# Nanobody recognition of an archaeal MarR-type protein

A protein surface rich in charged side chains and loops is difficult to grip: water already satisfies its polar groups, and flexible segments lose freedom when bound. The target here, an archaeal helix-turn-helix (HTH) MarR-type domain-containing protein, posed this problem to a 121-residue nanobody. All structures and outcomes described were computed, not measured.

Target sequence: MLEAVIGILGRSVFPEDKLRDMVTKYKKNPEQYVRGYNLCDGEHAVIDIAKEIGVAGPTLSPILTDWKDRGIIYEVTKTGGKFYRKLYKLEEKHREQSNEDKVPKPTPTSESALAEQPEKTPSIDN

Starting nanobody: QVQLQESGGGLVQAGGSLRLSCAASGTTVSTNNMGWYRQAPGKEREFVAAIGRDGYILYADSVKGRFTISRDNAKNTVYLQMNSLKPEDTAVYYCAVSRSRYQLYEGYDYWGQGTQVTVSS

A model of the two together, with the target as the first chain:
Amino acid sequence: MLEAVIGILGRSVFPEDKLRDMVTKYKKNPEQYVRGYNLCDGEHAVIDIAKEIGVAGPTLSPILTDWKDRGIIYEVTKTGGKFYRKLYKLEEKHREQSNEDKVPKPTPTSESALAEQPEKTPSIDN
Amino acid sequence: QVQLQESGGGLVQAGGSLRLSCAASGTTVSTNNMGWYRQAPGKEREFVAAIGRDGYILYADSVKGRFTISRDNAKNTVYLQMNSLKPEDTAVYYCAVSRSRYQLYEGYDYWGQGTQVTVSS
Repeated sequence: MLEAVIGILGRSVFPEDKLRDMVTKYKKNPEQYVRGYNLCDGEHAVIDIAKEIGVAGPTLSPILTDWKDRGIIYEVTKTGGKFYRKLYKLEEKHREQSNEDKVPKPTPTSESALAEQPEKTPSIDN
Repeated sequence: QVQLQESGGGLVQAGGSLRLSCAASGTTVSTNNMGWYRQAPGKEREFVAAIGRDGYILYADSVKGRFTISRDNAKNTVYLQMNSLKPEDTAVYYCAVSRSRYQLYEGYDYWGQGTQVTVSS
């Protein structure tokens, strides 16, 4: 009910071309972020969305906050984390390269931090 | 040859303010994406703020509302105004530039040497 009203108003304020531009601006792989936007359904946590679209959680978190502050998603109150809901679904283009493999070639540079890659990347040579 | 020089760091008490500057040479701040990152001891470098070539601005959650990124194209310089500083803001702050028109949130190519910010309780 509330979602339907938000979707109608969202299309009035942010027509699809405009919303798509805001979602994909400054993104090397814009289709990943269109899919990420559509995963904002109030049921996916930030880390789950990041995993699905193949980006690091710390990269995605400020992007989602920015989208919220610009009015193209809204926060849903739920126990257990931050959840966001889109205004309406964007049409997805066909992907030539699915982003189900989120980490095909991690940059190996990660120095040792706490989470310093104690596991090696699952290398090709194995 | 792209070079970035940060300045303006120092010691400040909690609640205080600092303004960091990043002077660029070998590149133009108005035609590139510029970012600020920070790294506390023992932690990974983390995103703070960025300003895109068209003026689009993004902040990390932890600094939004307290920090302001801006640029002065005539001086080829990017600024980070840091207000309401907390001890958790203590870190080395790095300026970075990306020459890619498609990347604001990551993928920065050139980095400065960093300037230390220390916030005492």

Residues are numbered sequentially along each chain, not by an antibody convention. Each variant was made from the best design so far, called the parent sequence, and compared with it. All substitutions lay in the binder's recognition loops, CDR1 to CDR3.

Variant 1. Asn33 in CDR1 was changed to Ser. Its original contacts were unknown, since the starting nanobody could not be placed reliably on the target. The binder bearing Ser33 was predicted to stick about as well as the parent sequence, which was retained. Its placement remained uncertain.

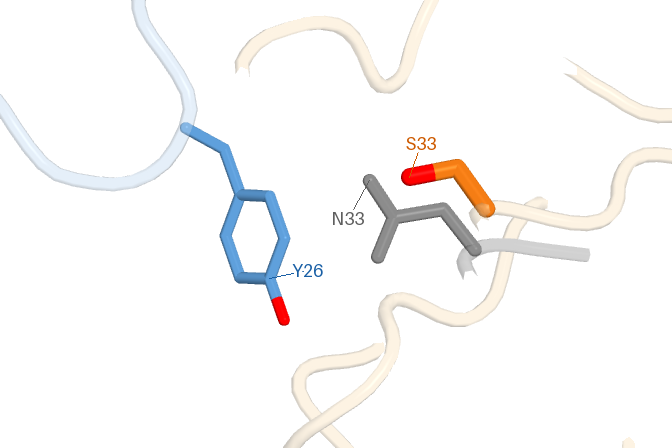
Asn33 to Ser near target Tyr26, with the old side chain gray, the new one orange and the target blue. Only one of the repeated predictions is pictured each time, with dashes for its possible hydrogen bonds; only those that persist from model to model count as bonds in the text.

Variant 2. Gln103 in CDR3, also without known partners, was changed to Asp. In summary, the predicted change was neutral, and it was not kept. Asp103 formed a backbone-to-backbone hydrogen bond with target Tyr26, an interaction that made no direct use of the new charge.

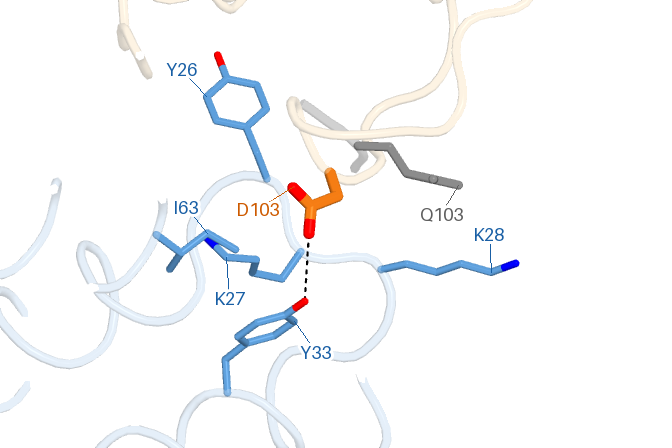
Gln103 to Asp, with target Tyr26, Lys27, Lys28, Tyr33 and Ile63.

Variant 3. Gly52 to Tyr and Asp54 to Trp added aromatic bulk to CDR2, alongside Tyr102 to Leu in CDR3. Under these substitutions, the modelled interaction was disfavoured, and they were dropped. No dependable geometry emerged to explain why.

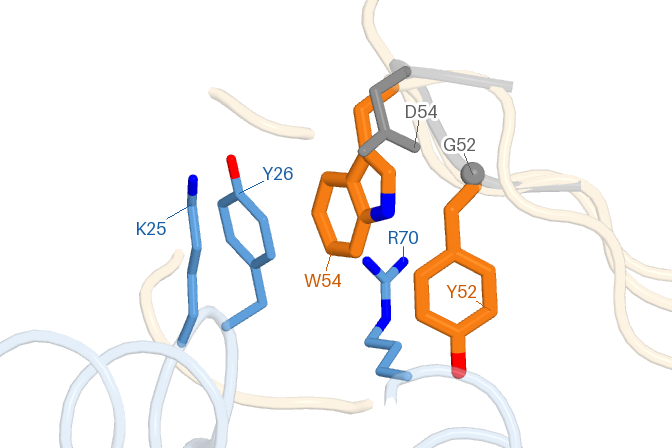
Asp54 to Trp and Gly52 to Tyr near target Lys25, Tyr26 and Arg70, with the parent overlaid on the new pose.

Variant 4. Arg53 to Asp, Asp54 to Met and Ile57 to Gln redistributed charge and polarity in CDR2. According to the prediction, they made the binder worse at holding the target. The arrangement was again unresolved, leaving the cause open, and the parent sequence stood.

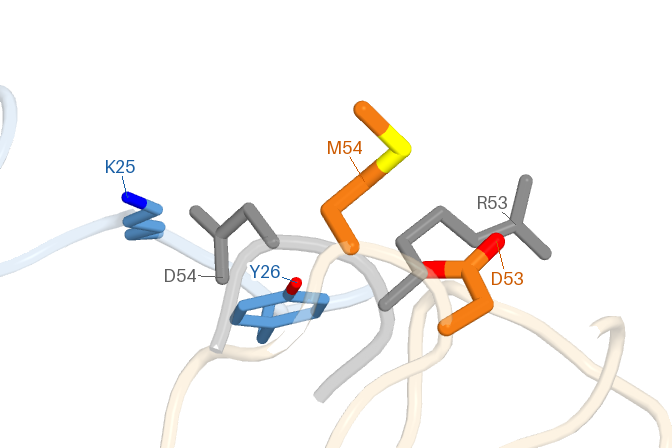
Asp54 to Met and Arg53 to Asp, with target Lys25 and Tyr26.

Variant 5. Tyr56 to Trp and Ile57 to Thr in CDR2 were combined with Tyr105 to Gln in CDR3, all at positions without established contacts. This variant was predicted to be a far better binder and became the parent sequence. Trp56 lay against target Met22, Lys25, Tyr26 and Arg70, while the backbone of Thr57 hydrogen-bonded to that arginine. Gln105 rested on target Thr59 and hydrogen-bonded to its backbone. The broad indole plausibly suited a patch built from methionine, an aromatic ring and the hydrocarbon stems of basic residues, although no substitution was tested separately.

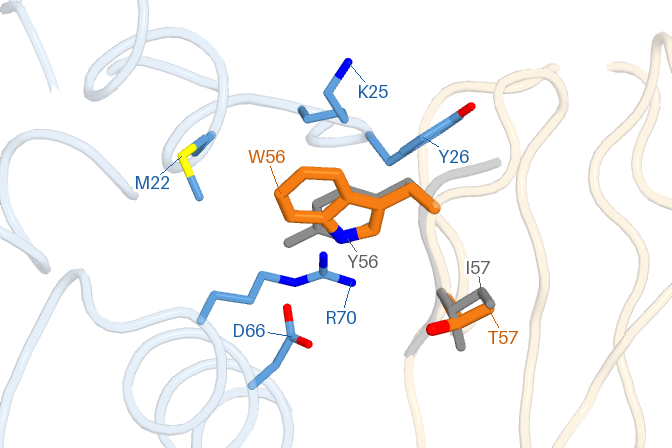
Tyr56 to Trp and Ile57 to Thr near target Met22, Lys25, Tyr26, Asp66 and Arg70, with the former parent overlaid on the new pose.

Variant 6. The substitutions were Asp54 to Gly and Leu58 to Asp in CDR2, and Leu104 to Pro in CDR3. Asp54 had formed a salt bridge with target Lys25 and hydrogen bonds with Tyr26; Leu58 had touched target Asp66, and Leu104 target Tyr26. Afterwards, the binder showed a large loss in predicted affinity and was discarded. It no longer had a defined placement. Loss of the salt bridge, repulsion between aspartates and proline's constraint on the loop could each have contributed.

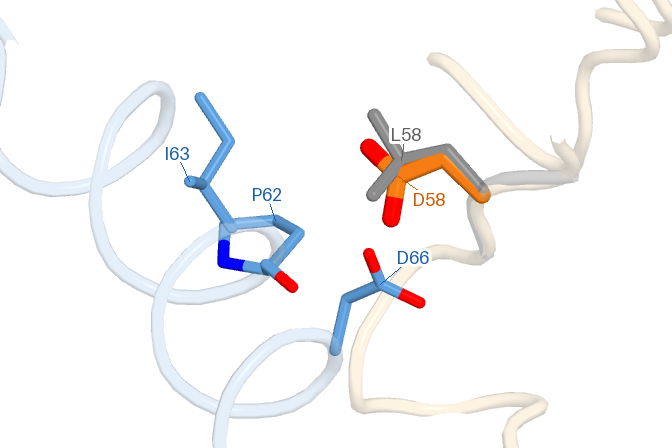
Leu58 to Asp, overlaid on the parent's pose beside target Pro62, Ile63 and Asp66.

Variant 7. Tyr102 in CDR3 was changed to Asn. The tyrosine had leaned on target Lys28 and shared a backbone hydrogen bond with Lys27. The binder bearing Asn102 was predicted to stick better and became the parent sequence. Its position shifted, and the Asn102 backbone now bonded to the backbones of both lysines, with packing against Lys28 preserved. The smaller side chain may have let the two loops align more closely.

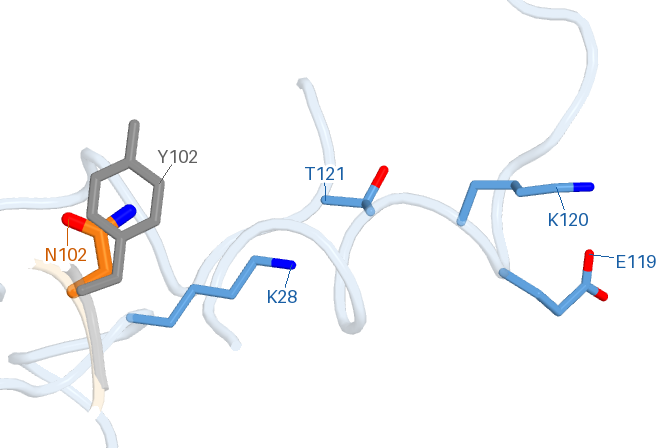
Tyr102 to Asn, with target Lys28, Glu119, Lys120 and Thr121.

Variant 8. Asn33 to Ser was tried again, now in a parent whose Asn33 lay against target Tyr26. The computed result was a large setback, and Asn was retained. No reliable complex remained. Serine was probably too short to maintain the contact, a shortfall that would have mattered little in variant 1, where there was no settled interface to lose.

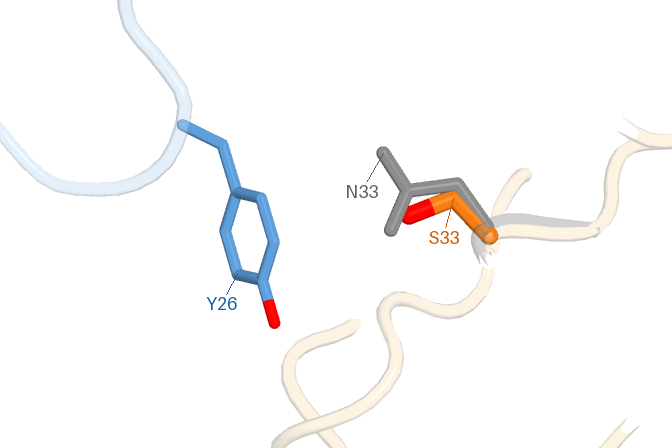
Asn33 to Ser, overlaid on the parent's pose beside target Tyr26.

Variant 9. Leu104, which met target Tyr26 from CDR3, was changed to Ala. Under this substitution, the predicted interaction was strongly disfavoured, so Leu stayed. The variant could not be positioned with confidence, suggesting that a methyl group could not replace leucine's nonpolar cover for the tyrosine.

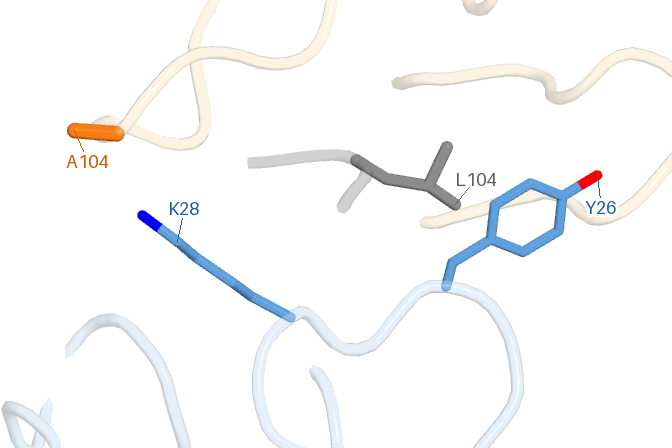
Leu104 to Ala, overlaid on the parent's pose beside target Tyr26 and Lys28.

Variant 10. Asn33 to Ser was joined by Arg101 to Lys and Gln103 to Thr in CDR3. Asn33 had pressed against target Tyr26, Arg101 had only grazed it, and Gln103 had contacted target Lys28. According to the prediction, the set made the binder far worse at holding the target, and it was rejected. The binding geometry became uncertain. Ser33 alone had done comparable damage and was the likely cause.

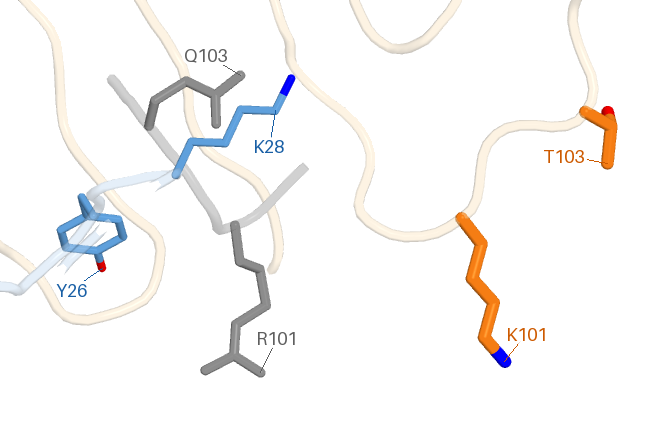
Gln103 to Thr and Arg101 to Lys, overlaid on the parent's pose beside target Tyr26 and Lys28.

Variant 11. Arg101, at the fringe of target Tyr26, was changed to Tyr. The variant was modelled as about as good a binder as the parent sequence, which was kept. The nanobody shifted, and Tyr101 found no lasting partner. This position apparently contributed little, whether charged or aromatic.

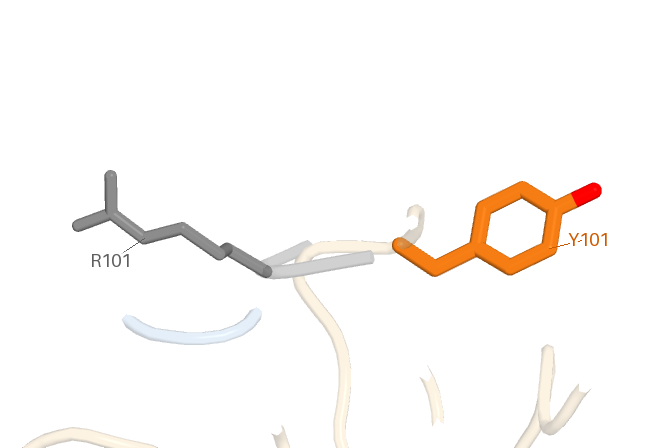
Arg101 to Tyr, with the parent overlaid on the new pose and no target residue close enough to draw.

Variant 12. Leu58 to Ile, Asn102 to Asp and Leu104 to His were made together. Leu58 had rested on target Ile63 and Asp66, Asn102 had paired with the target backbone at Lys27 and Lys28, and Leu104 had contacted Tyr26. After these substitutions, expected affinity fell steeply, and none was kept. No clear arrangement survived. A polar ring at position 104 was a reasonable suspect given variant 9, but altered branching at 58 or the charge at 102 could also have mattered.

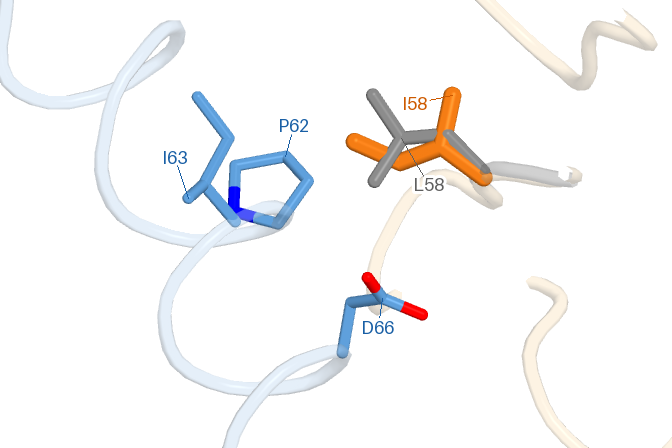
Leu58 to Ile, overlaid on the parent's pose beside target Pro62, Ile63 and Asp66.

Variant 13. Gly52 to Lys accompanied Asn102 to Phe and Gln103 to Ser. Gly52 had brushed target Tyr26, while the other two had lain against target Lys28. The binder bearing these substitutions was predicted to stick far worse and was set aside. Its placement was indeterminate. Lysine may have crowded the tyrosine, or phenylalanine disturbed the backbone pairing, but the effects could not be separated.

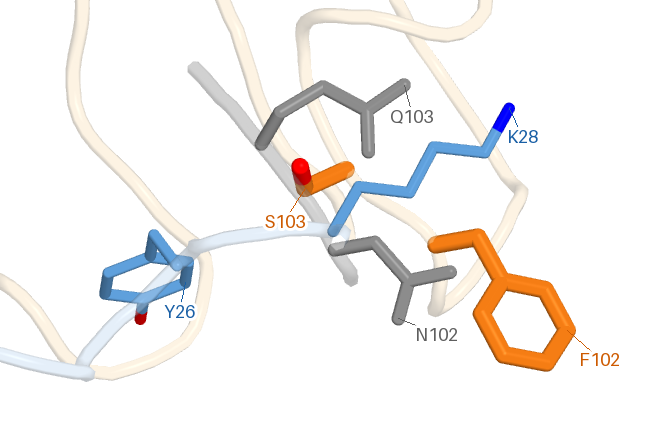
Asn102 to Phe and Gln103 to Ser, overlaid on the parent's pose beside target Tyr26 and Lys28.

Variant 14. CDR3 received Arg99 to Gln, Arg101 to Lys and Gln103 to Thr. Arg99 had lacked a persistent partner, Arg101 had skimmed target Tyr26, and Gln103 had touched target Lys28. The prediction amounted to an improvement, and this became the parent sequence. In a shifted complex, Thr103 contacted both target Lys27 and Lys28, and binder framework Arg45 reached target Ile124. Neither Gln99 nor Lys101 engaged the target steadily. Threonine's packing or reduced positive charge near a lysine-rich loop might have helped, though neither was isolated. The result also supported blaming Ser33 in variant 10.

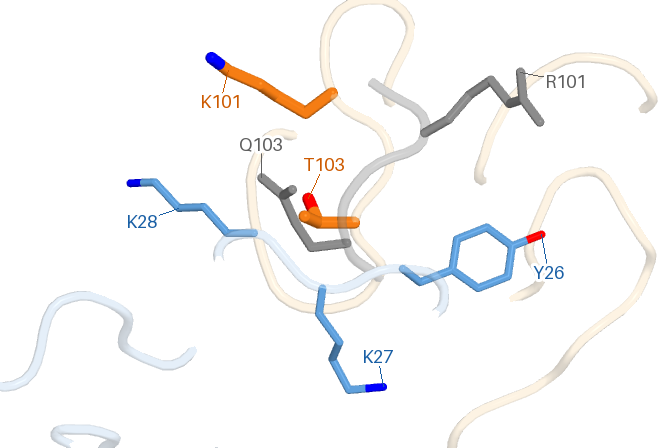
Gln103 to Thr and Arg101 to Lys near target Tyr26, Lys27 and Lys28, with the former parent overlaid on the new pose.

Variant 15. Asn33 to Ala, Asp54 to Ser and Tyr108 to Gly altered all three loops. Asn33 and Asp54 had both contacted target Tyr26, Asp54 had also paired with target Lys25, and Tyr108 had marginally touched target Pro122 and Asn126. Afterwards, the binder showed a large loss in computed affinity, and the parent sequence stood. No trustworthy complex emerged. Weakening the grip on Lys25 and Tyr26 was a likely explanation, although glycine might also have loosened CDR3.

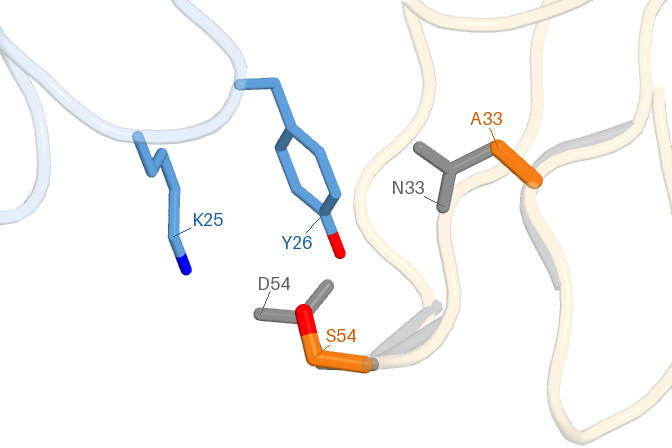
Asp54 to Ser and Asn33 to Ala, overlaid on the parent's pose beside target Lys25 and Tyr26.

The best design overall was variant 14, predicted to bind far better than the starting nanobody, with a confidently modelled interface. It carried Tyr56 to Trp, Ile57 to Thr, Arg99 to Gln, Arg101 to Lys, Tyr102 to Asn, Gln103 to Thr and Tyr105 to Gln.

Final nanobody: QVQLQESGGGLVQAGGSLRLSCAASGTTVSTNNMGWYRQAPGKEREFVAAIGRDGWTLYADSVKGRFTISRDNAKNTVYLQMNSLKPEDTAVYYCAVSQSKNTLQEGYDYWGQGTQVTVSS

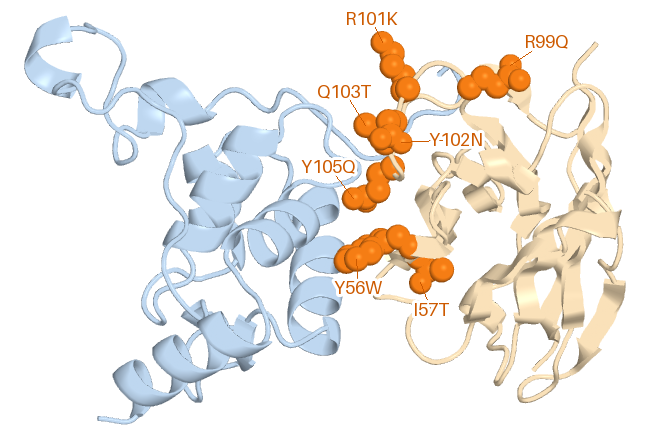
The whole final complex, with the target pale blue, the binder pale orange and side chains differing from the start as orange spheres.

The predictions favoured a binder that surrounded target Tyr26. The clearest preferences were for Asn over Ser at binder position 33 and for the larger nonpolar Leu over Ala at 104. At 102 they favoured compact Asn over Tyr, and in the final complex it too lay against Tyr26. Evidence from combined substitutions supported an acidic Asp54 facing target Lys25, a broad aromatic Trp56 against target Met22 and Arg70, and Thr103 beside target Lys27 and Lys28.

Along the target's helices, the favoured design placed nonpolar Leu58 against Pro62, Ile63 and Asp66, with hydrogen bonds from binder Thr57 and Gln105. The framework added contacts that were never tested by substitution: Asp61 bonded to target Ser61 and Thr65, Lys64 formed salt bridges with target Asp66 and Asp69, and Tyr37, Gln39 and Arg45 met the target's tail at Pro122 or Ile124. Binder position 101 tolerated variety. The predictions argued against trimming the side chains at 33 and 104 and, less conclusively, against removing the acid at 54, adding bulk at 52 or replacing Leu58.